# Fitting a helical minibinder to S1/P1 nuclease

How can a small protein cover a greasy surface while also satisfying the charges scattered across it? That was the problem posed by this site on the S1/P1 nuclease of Microbulbifer celer, where helices presented leucines, aromatic rings and exposed glycines alongside glutamates and arginines. The structures and binding effects described here came from computation, and none was measured in an experiment.

The target sequence was: NSPDLVEHDNITQSQVAKFSVPLQCVLQAIHHYRARLADGRLSERERGEALLFLTHFVEDLHQPMHAGLREDRGGNDVAVTFFGEETNLHALWDTQLPERFINDWQVYAAQQPANITGSEQADWVASTPIEWLAESHGFAHNNAYVLRRELGQEYLEANRPVVEQRLRQGGVRLAAVIERALSKAD

The starting binder, with three helices and 67 residues, was: MAITKEELKAFRKSFSESYDSQDDSFESVIDKFEKLVREIKETGDFDMTVSAAFQLFFLIRINSGRF

Here is the predicted structure of the unmutated complex.
């Protein structure tokens, strides 16, 4: 097995169990809802529901702390302050960190396609959900987990690019998943 | 390896309860996703699909953040 070739069926329970609890099901859920979205026998409402759940799980794989350590529940048990306000590392990455630089989510979302190069798009869509999971775990390990309890400007400046990259990657990869699922002949 | 029926039921229950606690949002959100599936199928334009995907990605973020 090449380290850059990861198949869903090759993942052992022990490898998935190194991540926070939702991850052992997320890969299988993505597989399931991709198949339902692609199934032309299902009603439009059922396919819409499949897209809703699929979007949730793709988003999960692009938040690094969702692939954080099981022992601290993806950082939920890691108490920190952020600009003096009490929080935990998981919630910080869900909410407080993006909120420091995103004022209007609709405007921000509308700007993202223009910020992606053709080469980035090609590279990013040539990957699989298990690779997205491994990426998030890498960002959790290398960027999100720190020894300091009091976090502020330095942490924000170091990690804003990570948040932004993961949001762009998630959106483009979701688009690719949708395109592939809906490109089947009528 | 396959996701179980019990897990699927739990996911649906959790999501619907999350959105329903925010008024009638679960059904109205599904309506939006259903409409978008139809529009993407009709156009087939990947640039439109990318734009729609970012809107969905952030819609979920705004209305959720709970799993």
């Amino acid at each position: 097995n090449s380290p850059d070739l990861v198949e869903h069926d090759n993942i052992t329970q022990s490898q998935v169990a190194k991540f926070s609890v939702p991850l052992q099901c997320v890969l299988q859920a993505i597989h399931h809802y991709r198949a339902r979205l692609a199934d032309g026998r299902l009603s439009e409402r059922e396919r819409g529901e499949a897209l809703l759940f699929l979007t949730h799980f793709v988003e999960d794989l692009h938040q690094p702390m969702h692939a954080g350590l099981r022992e601290d529940r993806g950082g939920n048990d890691v108490a920190v302050t952020f600009f003096g306000e009490e929080t935990n590392l998981h919630a910080l990455w869900d909410t407080q960190l993006p909120e420091r630089f995103i004022n209007d989510w609709q405007v921000y979302a509308a700007q993202q396609p223009a910020n992606i190069t053709g080469s980035e798009q090609a590279d990013w869509v040539a990957s699989t959900p298990i690779e997205w999971l491994a990426e998030s775990h890498g960002f959790a390990h290398n960027n999100a987990y720190v020894l300091r309890r009091e976090l502020g400007q330095e942490y924000l400046e170091a990690n804003r690019p990570v948040v932004e990259q993961r949001l762009r990657q998630g959106g483009v990869r979701l688009a690719a998943v949708i395109e592939r699922a809906l490109s089947k002949a009528d | 390896m396959a996701i179980t029926k019990e897990e699927l039921k739990a996911f649906r229950k959790s999501f619907s309860e999350s959105y329903d606690s925010q008024d009638d949002s679960f059904e109205s959100v599904i309506d939006k996703f259903e409409k978008l599936v139809r529009e993407i199928k009709e156009t087939g334009d990947f640039d439109m699909t990318v734009s729609a995907a970012f809107q969905l990605f952030f819609l979920i973020r705004i209305n959720s953040g709970r799993f």

Each mutant carried one edit to the binder and was compared with the reference, the best design up to that point.

## Helix 1 and the charged flank

F11Y added a hydroxyl to binder Phe11, which lay against target Phe57. The mutant was more likely to bind, by the model, and became the reference. Tyr11 kept the aromatic contact and also reached target Ala29, while binder Tyr19 picked up target Leu52. The longer side chain may have filled this edge more fully, although no hydrogen bond appeared to explain the gain.

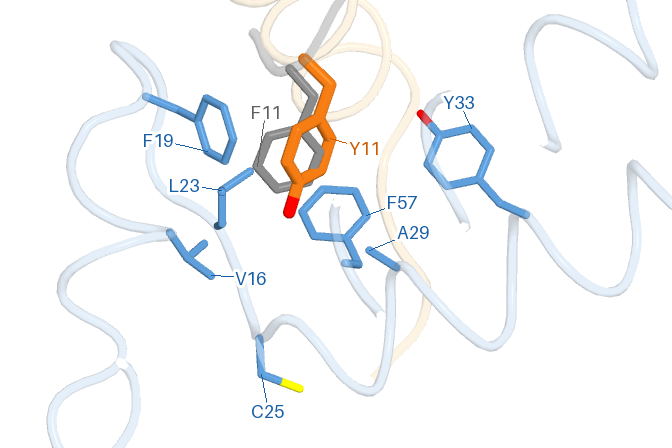
F11Y is shown near target Ala29, Tyr33 and Phe57, with the old side chain gray, the new one orange and target residues blue. Dashes in these pictures mark polar contacts in a single prediction; the discussion ignores those that don't recur across predictions.

E34H replaced a glutamate in helix 2 that formed a salt bridge with target Arg45 but also sat close to the like charge of target Glu44. Computed binding went down. Histidine still rested against both residues, without the salt bridge. Losing that attraction probably cost more than relieving the repulsion saved.

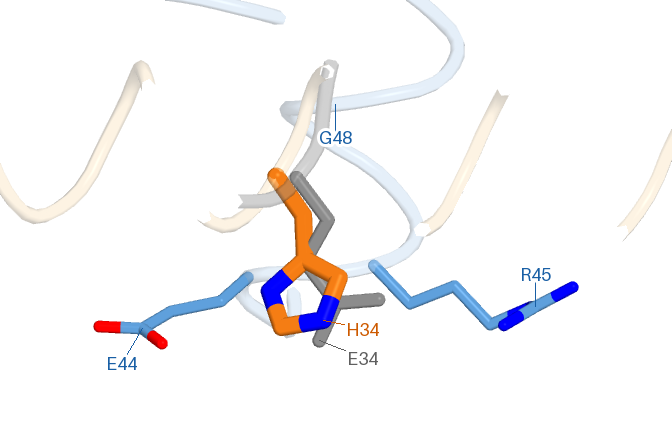
E34H is shown with target Glu44, Arg45 and Gly48.

A2S changed an alanine in the binder's N-terminal loop that only grazed target Gln28. The edit was predicted to be neutral and was set aside. Serine made the same glancing contact, so its hydroxyl apparently had little to offer there.

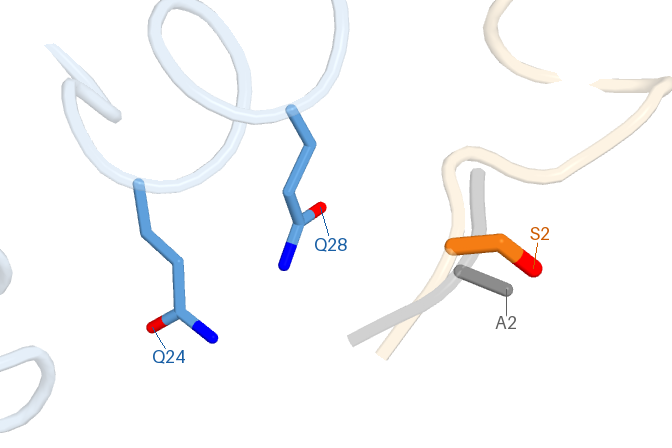
A2S is shown with target Gln24 and Gln28.

## The central contacts

F54L removed a ring from helix 3 that spread across target Gln112, Pro113, Ile116, Arg168, Gly171 and Val172. This mutant was a poorer predicted binder. Leucine kept Gln112 and Gly171 and found target Ala109 and Leu167, but let go of the rest. Glycine leaves a hollow on a helix surface, and a broad ring probably covered this one and its rim better than a short, branched side chain.

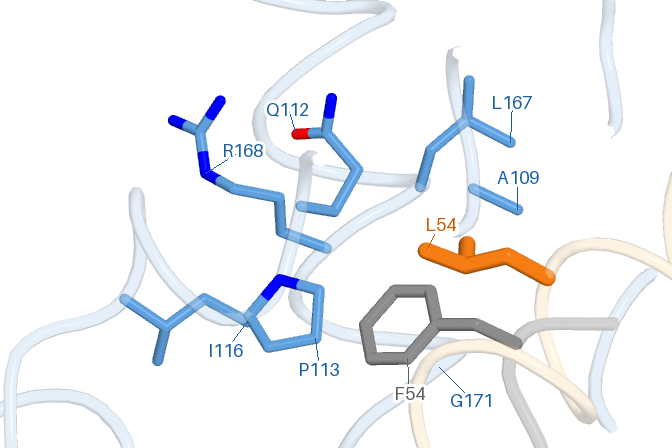
F54L is shown with target Gln112, Pro113, Ile116, Arg168 and Gly171.

Binder Tyr19 leaned on target Leu52 and His56 and formed a hydrogen bond with the histidine. Y19I exchanged it for isoleucine, and the edit was predicted to be deleterious. Ile19 made no lasting contact with the target. It presumably lacked the reach, and it had no hydroxyl to offer His56.

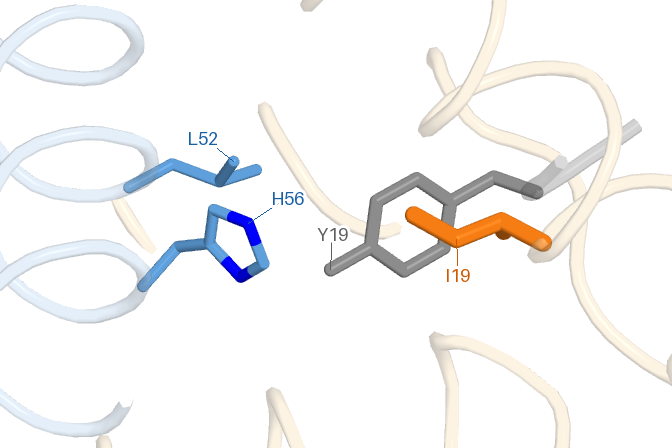
Y19I is shown with target Leu52 and His56.

I60L moved a branch point in the side chain of binder Ile60, which sat against target Thr55 and His56. By the model, the mutant was less likely to bind. Leucine kept both neighbors and even added target Leu52, but binder Tyr19 lost its packing and hydrogen bond with His56. The new shape may have disturbed that nearby pairing, so an added contact was no guarantee of a better fit.

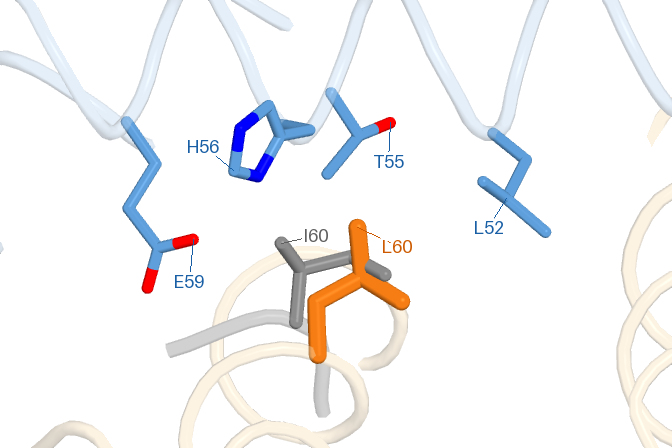
I60L is shown with target Leu52, Thr55, His56 and Glu59.

I62Y put an aromatic ring in place of binder Ile62, which touched target Trp105. Computed binding stayed about level, and the reference was retained. Tyrosine likewise touched only Trp105, suggesting that the extra bulk found no further surface to use.

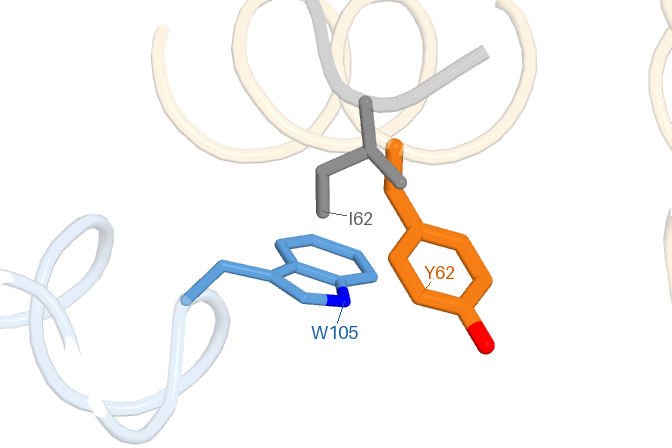
I62Y is shown with target Trp105.

F33M replaced the ring of binder Phe33, which covered target Gly48, Leu51 and Leu52. The mutant was neither a better nor a poorer predicted binder, so phenylalanine stayed. Methionine covered the same patch, which seemed to accept a sizable nonpolar group whether or not it was aromatic.

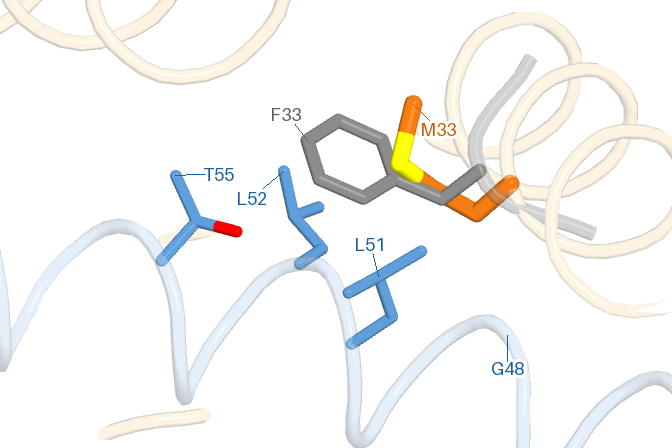
F33M is shown with target Gly48, Leu51, Leu52 and Thr55.

F57L shortened binder Phe57, which nestled among target Val58, Glu59, Leu167, Gly170, Gly171 and Leu174. The change was predicted to be neutral and was not adopted. Leucine merely brushed the walls of this pocket. The contacts did not explain why so much packing could be surrendered without a clear penalty.

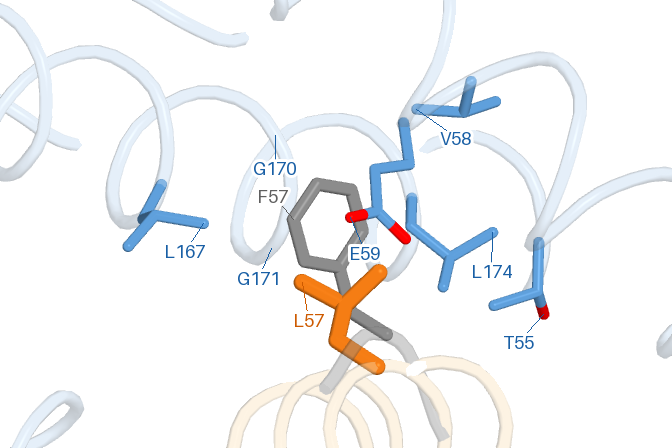
F57L is shown with target Val58, Glu59, Leu167, Gly170, Gly171 and Leu174.

## The end of helix 3

I62M swapped the branched isoleucine beside target Trp105 for an unbranched methionine. Computed binding went up, and this mutant, carrying F11Y+I62M, became the reference. Met62 kept Trp105 and extended to target Ile102, which neither isoleucine nor tyrosine had reached. Flexible length, more than bulk, was the likely advantage.

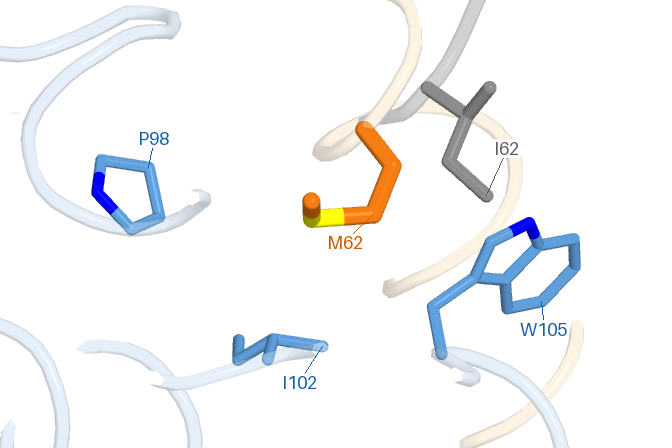
I62M is shown with target Pro98, Ile102 and Trp105.

R61F replaced a binder arginine that formed a salt bridge with target Glu59, gave hydrogen bonds to the backbone of target Trp93 and Asp94, and lay against target Leu167. The result was a poorer predicted binder. Phenylalanine touched only target Trp105. A ring could supply neither charge nor hydrogen bond donors, and probably left those polar groups without a partner.

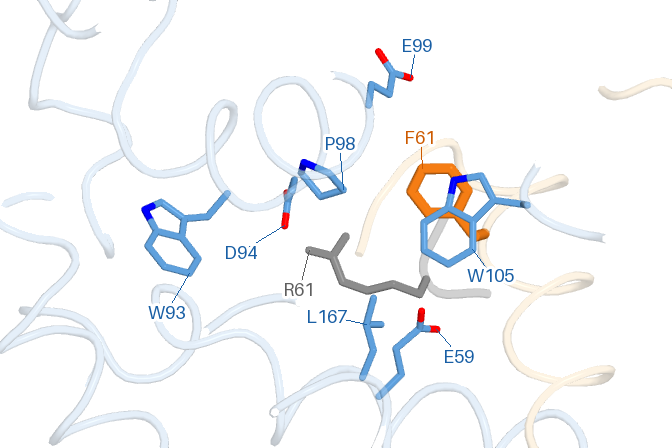
R61F is shown with target Glu59, Trp93, Asp94, Trp105 and Leu167.

## The outer edges and helix 2

I3V trimmed a methyl group from binder Ile3, a loop residue resting on target Gln28, Ala29 and His32. The mutant was about as likely to bind, by the model, and was not kept. Valine lost Ala29, but binder Tyr11, whose contact there had lapsed in the reference, regained it and perhaps compensated.

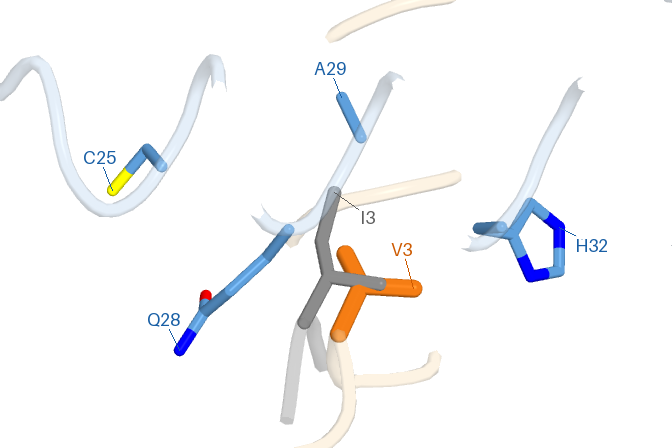
I3V is shown with target Gln28, Ala29 and His32.

R66D reversed the charge of binder Arg66, which had no regular partner on the target. Computed binding hardly moved, and arginine remained. Aspartate found no partner either, so charge seemed to matter little at this position.

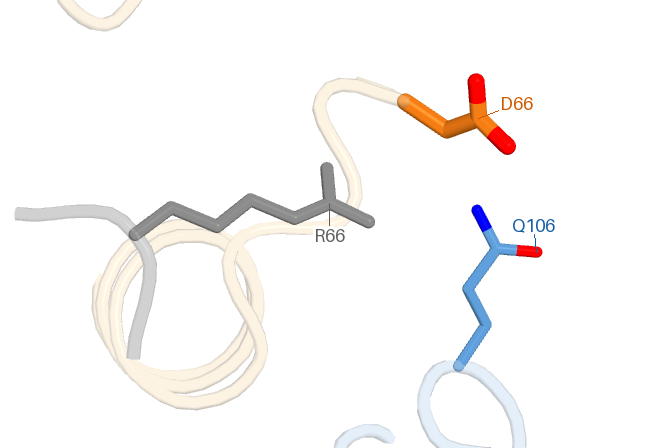
R66D is shown near target Gln106, with the old binder laid onto the new pose.

L8T put a smaller, polar residue in place of binder Leu8, which touched target His32 and Tyr33. This edit was predicted to be neutral, leaving the reference unchanged. Threonine held only His32, suggesting that the Tyr33 contact contributed little.

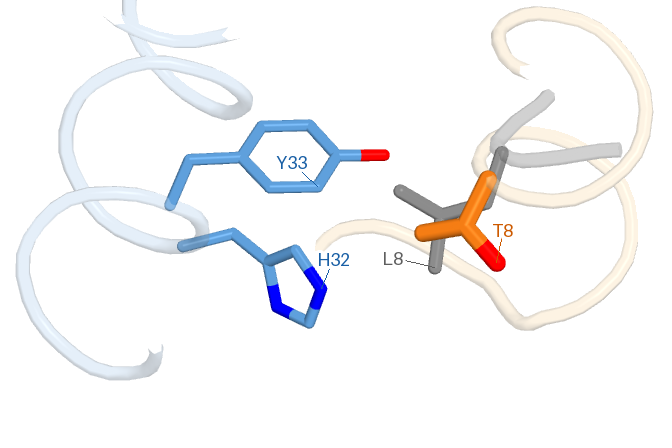
L8T is shown with target His32 and Tyr33.

V29P introduced proline into helix 2, where binder Val29 met target Leu52. The model made this mutant less likely to bind. Pro29 had no stable contact with the target, and binder Phe15 lost target Phe53 and His56. Proline cannot donate a backbone hydrogen bond, so it may have distorted the helix and shifted the surrounding packing.

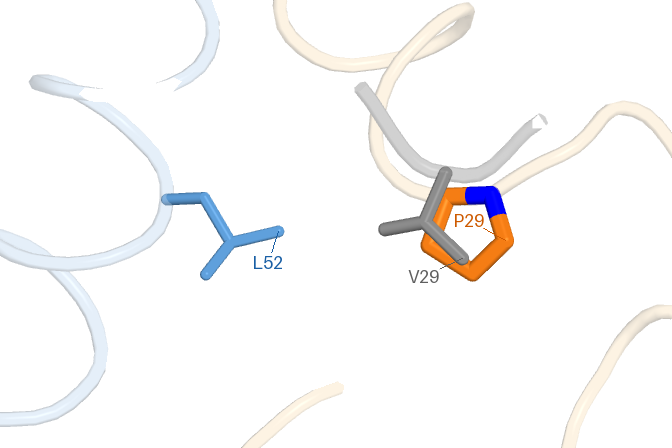
V29P is shown with target Leu52.

## What the target asked of a binder

The best design was F11Y+I62M, a better predicted binder than the start, with a confidently modelled interface.

Its sequence was: MAITKEELKAYRKSFSESYDSQDDSFESVIDKFEKLVREIKETGDFDMTVSAAFQLFFLIRMNSGRF

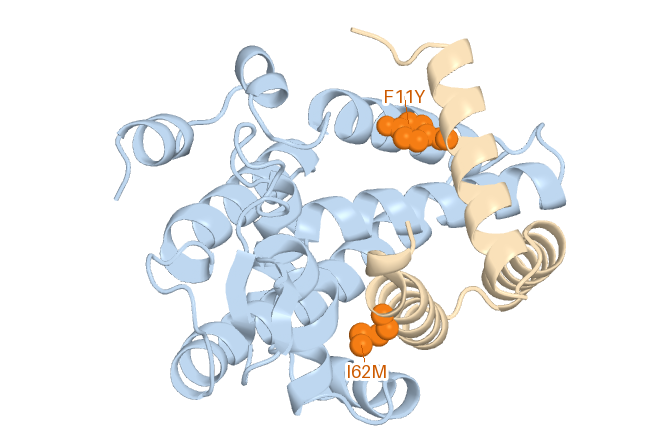
The whole final complex is shown with the target pale blue, the binder pale orange and the side chains that differ from the start as orange spheres.

The predictions favored a nonpolar core with well-placed polar partners. On the binder, that meant a broad ring at 54 over target Gly171, isoleucine at 60 beside target His56, and tyrosine at 19 to hydrogen-bond with that histidine. They favored arginine at 61 for target Glu59 and the nearby backbone, and glutamate at 34 for target Arg45. The gains came from tyrosine at 11, against target Phe57, and flexible methionine at 62, spanning target Ile102 and Trp105.

Binder positions 33 and 57 accepted the other nonpolar residues tried, and peripheral positions 2, 3, 8 and 66 were tolerant too. The predictions argued against shrinking the rings at 19 and 54, reshaping position 60, removing the salt bridges at 34 and 61, or placing proline at 29 within helix 2.